User: A tryptophan sits on a helix at this site, with leucines and charged residues nearby. The target is an RNA polymerase sigma-70 domain-containing protein, possibly just one domain, and the binder is a nanobody.

Target: MHYLEDHSSHVENNHMSADLSANRSASLRNALGLLDERSRDILEQRWLSEDKQTLHQLAAKYDVSAERIRQLEKNAMNKLRGAIGS

Starting binder: EVQLVESGGGLVQAGGSLRLSCAASGSISSILVTGWYRQAPGKQRVVVASILLDVLPFYSNSVKGRFTISRDNAKNTVYLQMNSLKPEDTAVYYCWLYDGDSTDYWGQGTQVTVSS

How are mutations judged?

Expert: Every structure and effect here comes from a computed prediction, with no lab measurement. Each candidate is compared with the template, the best design so far. Numbering runs sequentially along each chain, without an antibody scheme.

User: I'm thinking about V33I in the binder's CDR1, where Val33 rests on that tryptophan, target Trp47. Worth it?

Expert: Probably not; binding is predicted to fall. Ile33 still meets Trp47, but contacts shift around it, and binder Leu52 and Leu53 leave target Met77 and Leu80, respectively. The extra bulk may disturb how the binder sits.

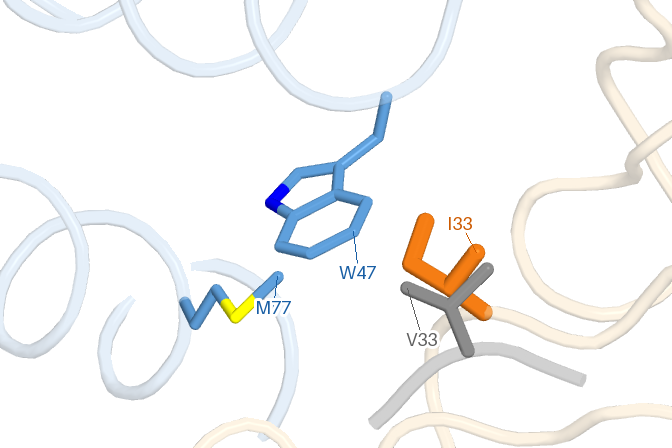
V33I beside Trp47 and Met77, with the old side chain gray, the new one orange and target residues blue. The close-ups each come from a single predicted structure, whose polar contacts are dashed; a bond that most other predictions lack is treated as absent in the text.

User: In CDR3, Tyr98 lies against target Trp47 and hydrogen-bonds to Glu73. Does Y98Q help or hurt?

Expert: It hurts predicted binding. Gln98 reaches Trp47 but loses the bond to Glu73. A flexible amide probably covers the tryptophan less well than a ring.

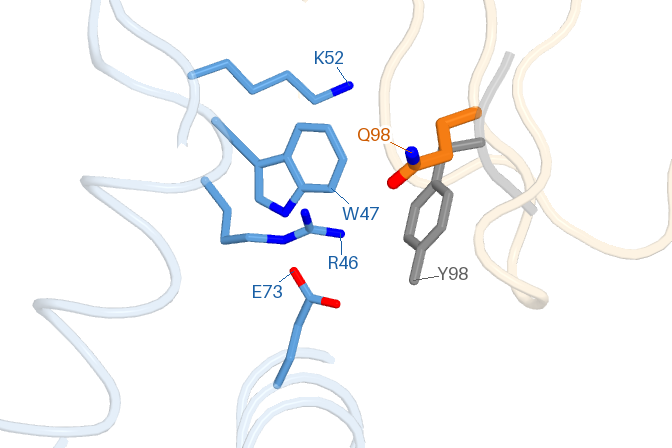
Y98Q with target Arg46, Trp47, Lys52 and Glu73.

User: Leu56 in CDR2 touches target Leu28, Arg29 and Leu48. How does binding shift, if at all, with L56H?

Expert: It shifts sharply downward in the prediction. His56 keeps the leucines but loses Arg29, and binder Leu53 leaves target Leu80. A rigid, polar ring may fit poorly here.

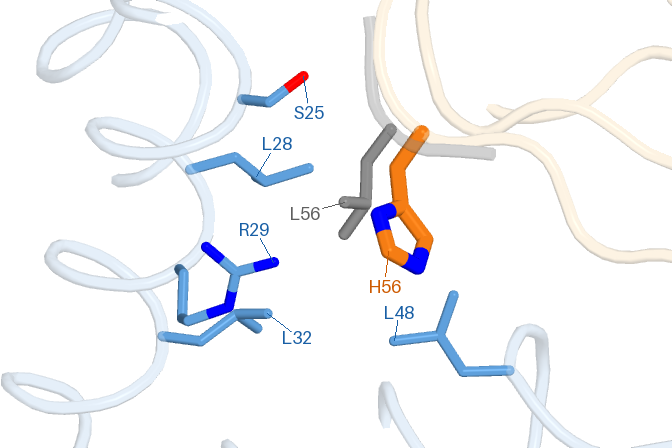
L56H with target Leu28, Arg29 and Leu48.

User: Is Y98T worth it, replacing the tyrosine that meets target Trp47 and Glu73?

Expert: Probably not; weaker binding is expected. Thr98 retains only the Trp47 contact, and its short, branched side chain seems a poor substitute for a flat ring.

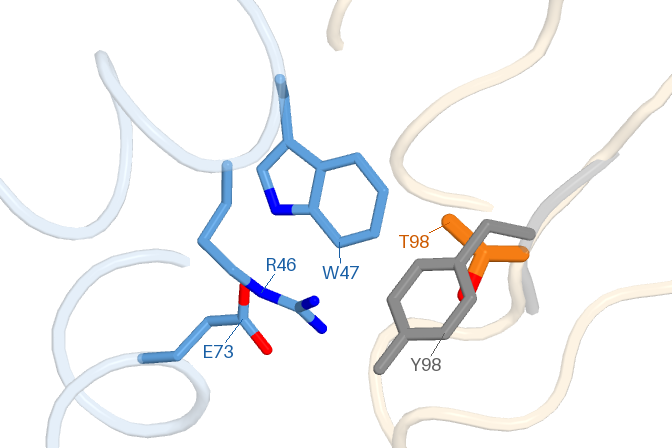
Y98T with target Arg46, Trp47 and Glu73.

User: Binder Val55 touches target Arg24 and Leu28, and its backbone hydrogen-bonds to Ser25. Does V55L help or hurt?

Expert: It hurts, as modelled. Leu55 keeps Arg24 and the backbone bond but trades Leu28 for target Ile84. The compact valine may nestle better against Leu28.

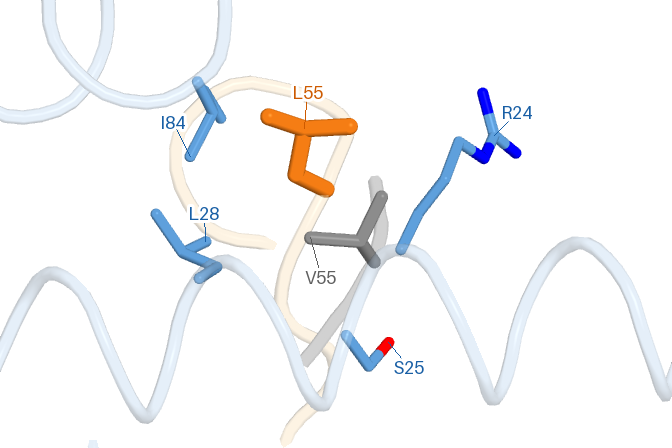
V55L with target Arg24, Ser25, Leu28 and Ile84.

User: Binder Leu52 sits among target Leu28, Leu48 and Met77. Can you tell me how binding shifts with L52N?

Expert: Predicted binding drops steeply. Asn52 only grazes target Trp47 and Leu48, and binder Val55 loses Leu28. A small amide probably leaves this greasy patch poorly filled.

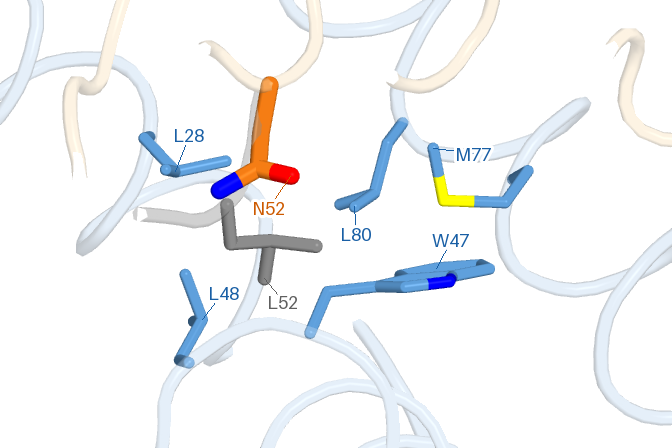
L52N with target Leu28, Trp47, Leu48 and Met77.

User: I'm considering S30I in CDR1, where Ser30 has no lasting target contact. Worth it?

Expert: Probably, yes. A gain in binding is predicted. Ile30 leans on target Arg81, plausibly using the hydrocarbon stretch of the arginine as a packing surface. This candidate becomes the template.

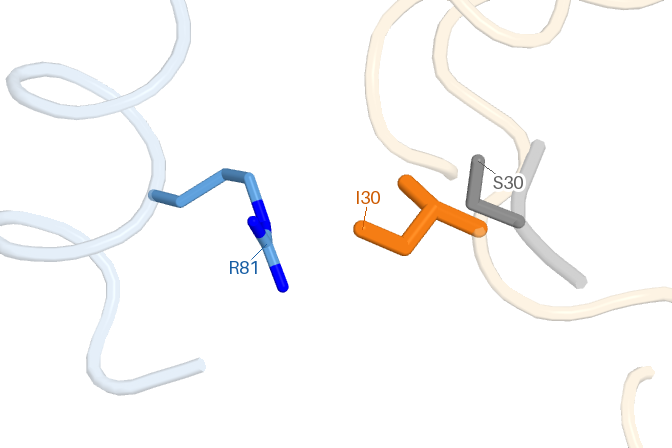
S30I with target Arg81.

User: In this template, Tyr98 hydrogen-bonds to target Arg46 and Glu73 and lies against Trp47 and Glu73. Does Y98N help or hurt?

Expert: It hurts badly, by prediction. Asn98 keeps only Trp47. As with glutamine and threonine, the missing ring is a likely cause.

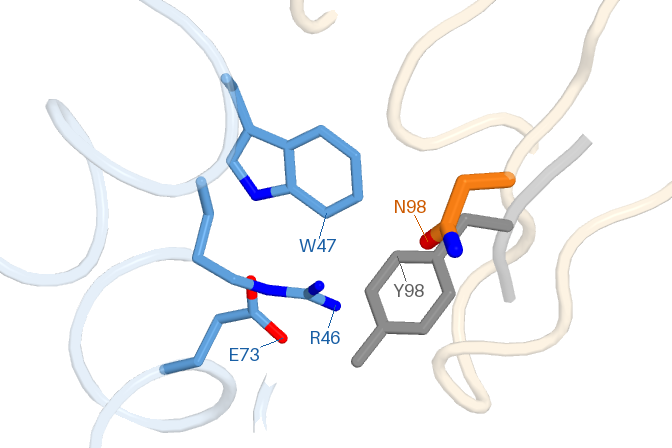
Y98N with target Arg46, Trp47 and Glu73.

User: And how does binding shift if Y98H replaces that same tyrosine against target Arg46, Trp47 and Glu73?

Expert: It doesn't shift appreciably in the prediction. His98 touches Trp47 and also lacks the hydrogen bonds, which suggests that an aromatic ring matters more than those bonds. The template keeps Tyr98.

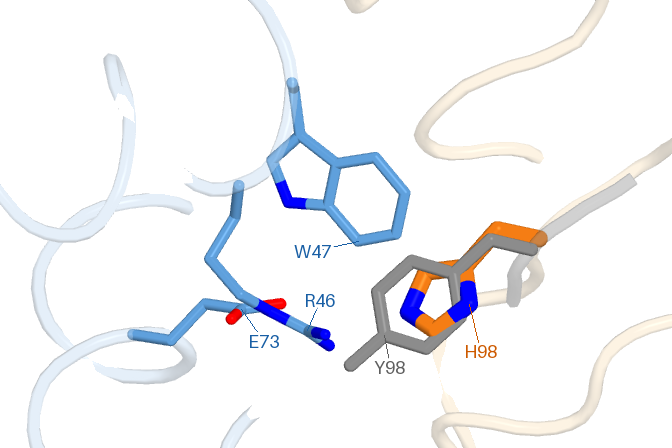
Y98H with target Arg46, Trp47 and Glu73.

User: Binder Leu32 rests on target Met77. Is L32N worth making?

Expert: Probably, yes; stronger binding is predicted. Asn32 keeps Met77 and hydrogen-bonds to target Arg81. Elsewhere, binder Asp101 gains a salt bridge to target Lys74 and binder Ser102 meets target Arg70, while binder Leu53 loses target Leu28 and Arg81. A polar group may suit these charged surroundings better than leucine. The mutation joins S30I in the template.

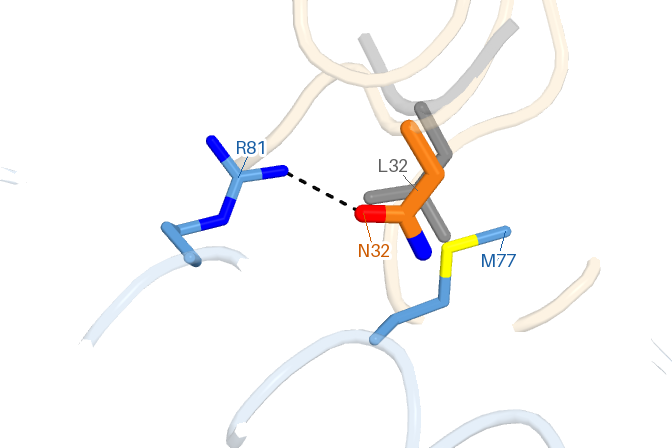
L32N with target Met77 and Arg81.

User: With Asn32 now on target Met77 and bonded to Arg81, does N32Y help or hurt?

Expert: Neither, as computed. Tyr32 keeps Met77, but the hydrogen bond and binder Asp101's salt bridge disappear. Binder Ile30 and Leu53 settle against Arg81, perhaps compensating, so that bond seems replaceable. Asn32 stays.

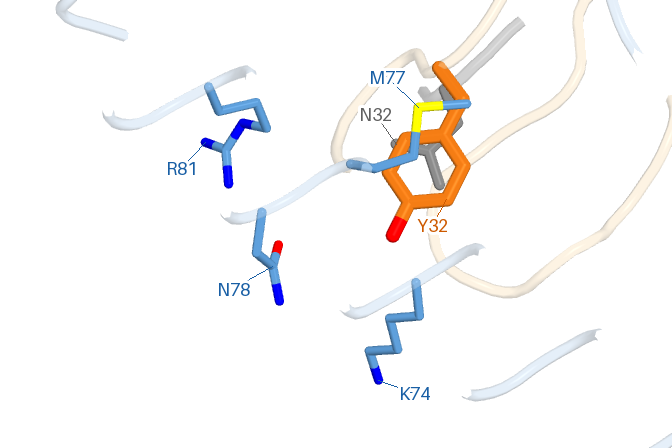
N32Y with target Lys74, Met77, Asn78 and Arg81.

User: Binder Ser29 makes no consistent contact with the target. Does binding shift with S29G?

Expert: No shift is expected. Gly29 also stays clear of the target. Binder Leu52 loses target Leu28 and binder Leu56 loses target Arg29, apparently at little cost. The template is unchanged.

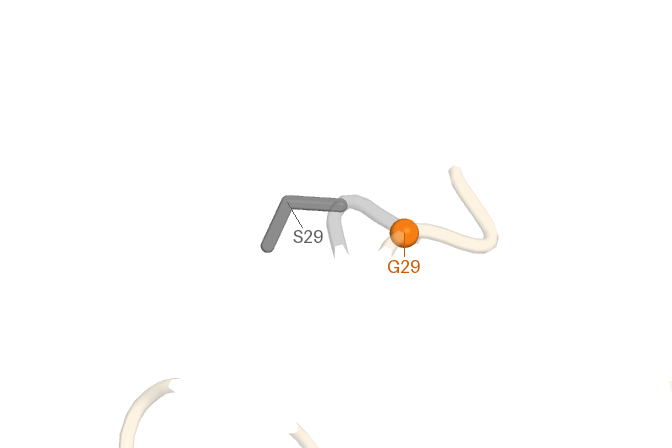
S29G, with no target residue near enough to draw.

User: What about L56Q, at the leucine touching target Leu28, Arg29 and Leu48? Worth it?

Expert: Not for binding; no change is expected. Gln56 keeps only Leu28, so lost contacts don't explain why histidine fares so much worse. Glutamine's flexibility may help, though the templates also differ. Leu56 stays.

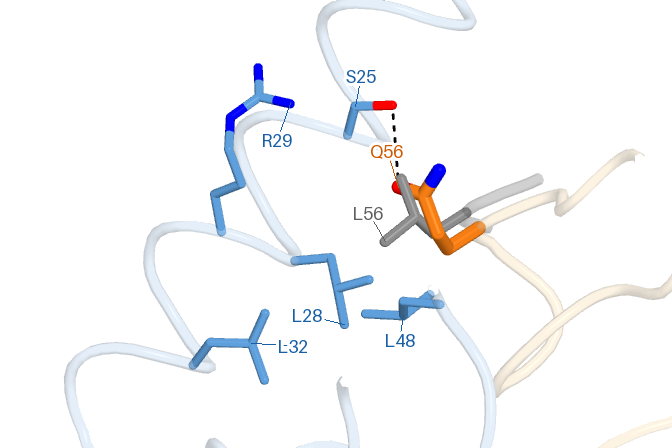
L56Q with target Leu28, Arg29 and Leu48.

User: Binder Asp101 forms that salt bridge with target Lys74. Does D101N help or hurt?

Expert: Neither, in the prediction. Neutral Asn101 only brushes Lys74, so the bridge probably adds little, as is common when water competes for the charges. The template retains Asp101.

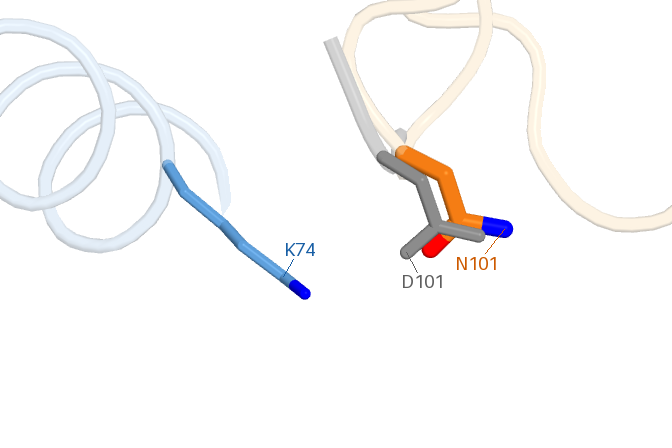
D101N with target Lys74.

User: Trp96 in CDR3 presses against target Trp47. How does binding shift, if at all, with W96F?

Expert: Modelled binding holds about level. Phe96 maintains the contact, suggesting that a smaller aromatic ring is enough. The mutation isn't carried forward.

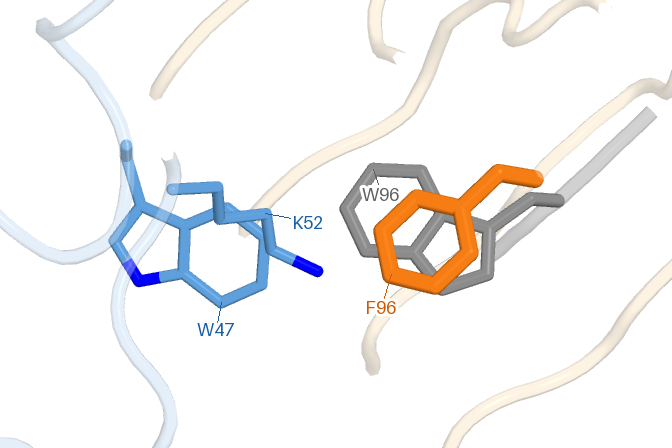
W96F with target Trp47 and Lys52.

User: I'm thinking about L52T, back at the leucine among target Leu28, Leu48 and Met77. Worth it?

Expert: Probably not; binding is predicted to weaken. Thr52 reaches only Met77. Together with the asparagine candidate, this suggests that the patch needs a larger hydrophobic side chain to span it.

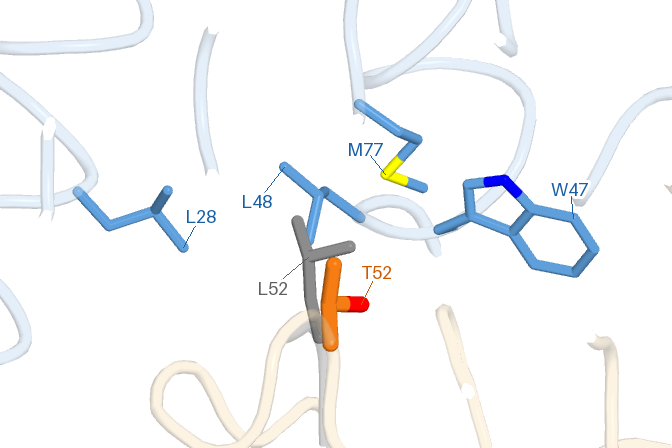
L52T with target Leu28, Trp47, Leu48 and Met77.

User: Binder Ile31 just skims target Arg81. Does I31V help or hurt?

Expert: Neither is predicted. Val31 is just as marginal a neighbor of Arg81, so the trimmed carbon probably does little at the interface. Ile31 remains.

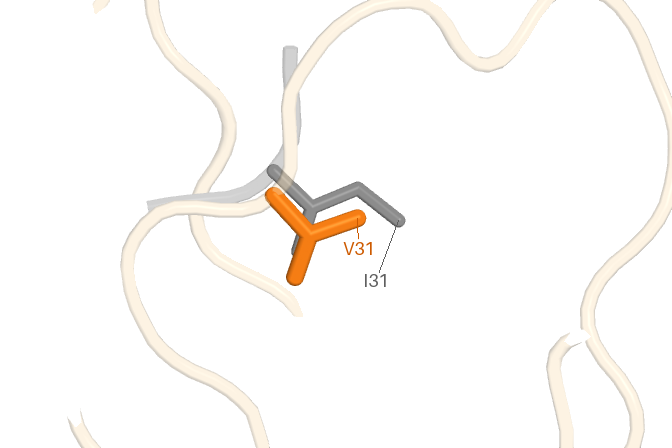
I31V, with no target residue close enough to show.

User: Could you tell me how binding shifts with N32D, given that Asn32 touches target Met77 and hydrogen-bonds to Arg81?

Expert: It is expected to stay about the same. Asp32 keeps Met77 and forms salt bridges with target Lys74 and Arg81. The cost of stripping water from the charges may offset their attraction. The template keeps Asn32.

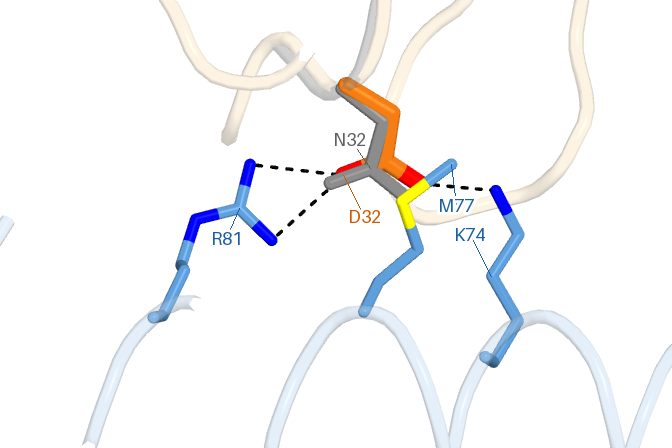
N32D with target Lys74, Met77 and Arg81.

User: Phe58 in CDR2 lies along a target loop at Leu48 and Ser49. Is F58W worth it?

Expert: Not for binding; the prediction is essentially unchanged. Trp58 keeps those contacts and extends to target Glu50, but phenylalanine may already cover the useful surface, and it stays.

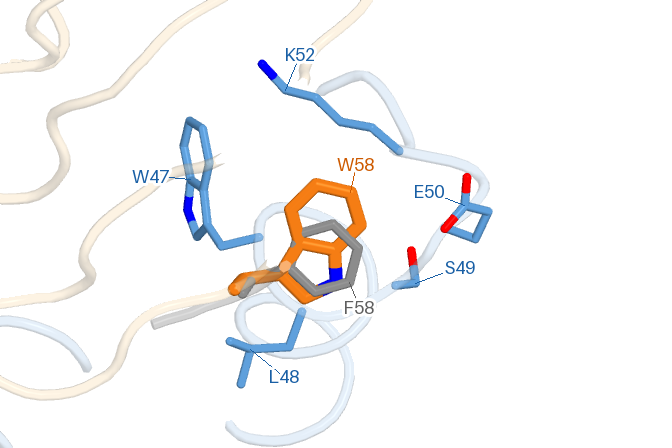
F58W with target Leu48, Ser49 and Glu50.

User: Which design comes out best overall?

Expert: The template carrying S30I and L32N. It is predicted to bind far better than the starting nanobody, and its interface is modelled with confidence.

Final binder: EVQLVESGGGLVQAGGSLRLSCAASGSISIINVTGWYRQAPGKQRVVVASILLDVLPFYSNSVKGRFTISRDNAKNTVYLQMNSLKPEDTAVYYCWLYDGDSTDYWGQGTQVTVSS

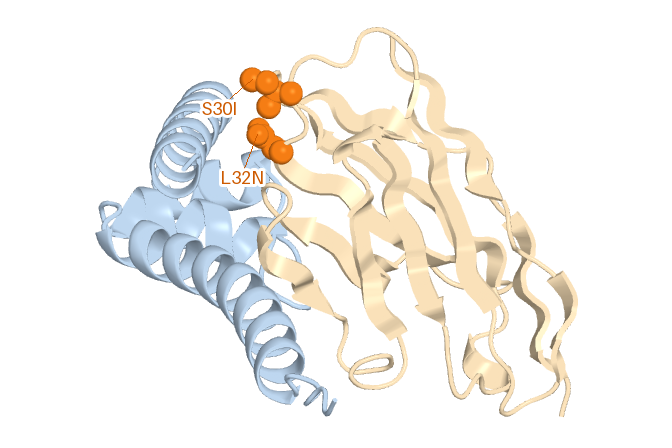
The whole final complex, with the target pale blue, the binder pale orange and the side chains changed by S30I and L32N as orange spheres.

User: So what does this target want from a binder?

Expert: The predictions favor a closely fitted hydrophobic core. Around target Trp47, that means compact Val33 and aromatic rings at binder positions 96 and 98. Tryptophan or phenylalanine serves at 96, and tyrosine or histidine at 98. Across target Leu28, Leu48 and Met77, they favor binder Leu52 with Val55 alongside. Binder Leu53 also packs here, though no candidate tests it. Position 56 accepts leucine or glutamine, and 58 accepts phenylalanine or tryptophan.

The predicted gains come from CDR1 near target Arg81, with isoleucine at binder position 30 and a side chain bearing a polar group at 32, where asparagine, aspartate and tyrosine fare alike. Adding or removing salt bridges in that area makes little computed difference. The predictions argue against extra bulk at binder positions 33 and 55, histidine at 56, small polar residues at 52, and giving up the ring at 98.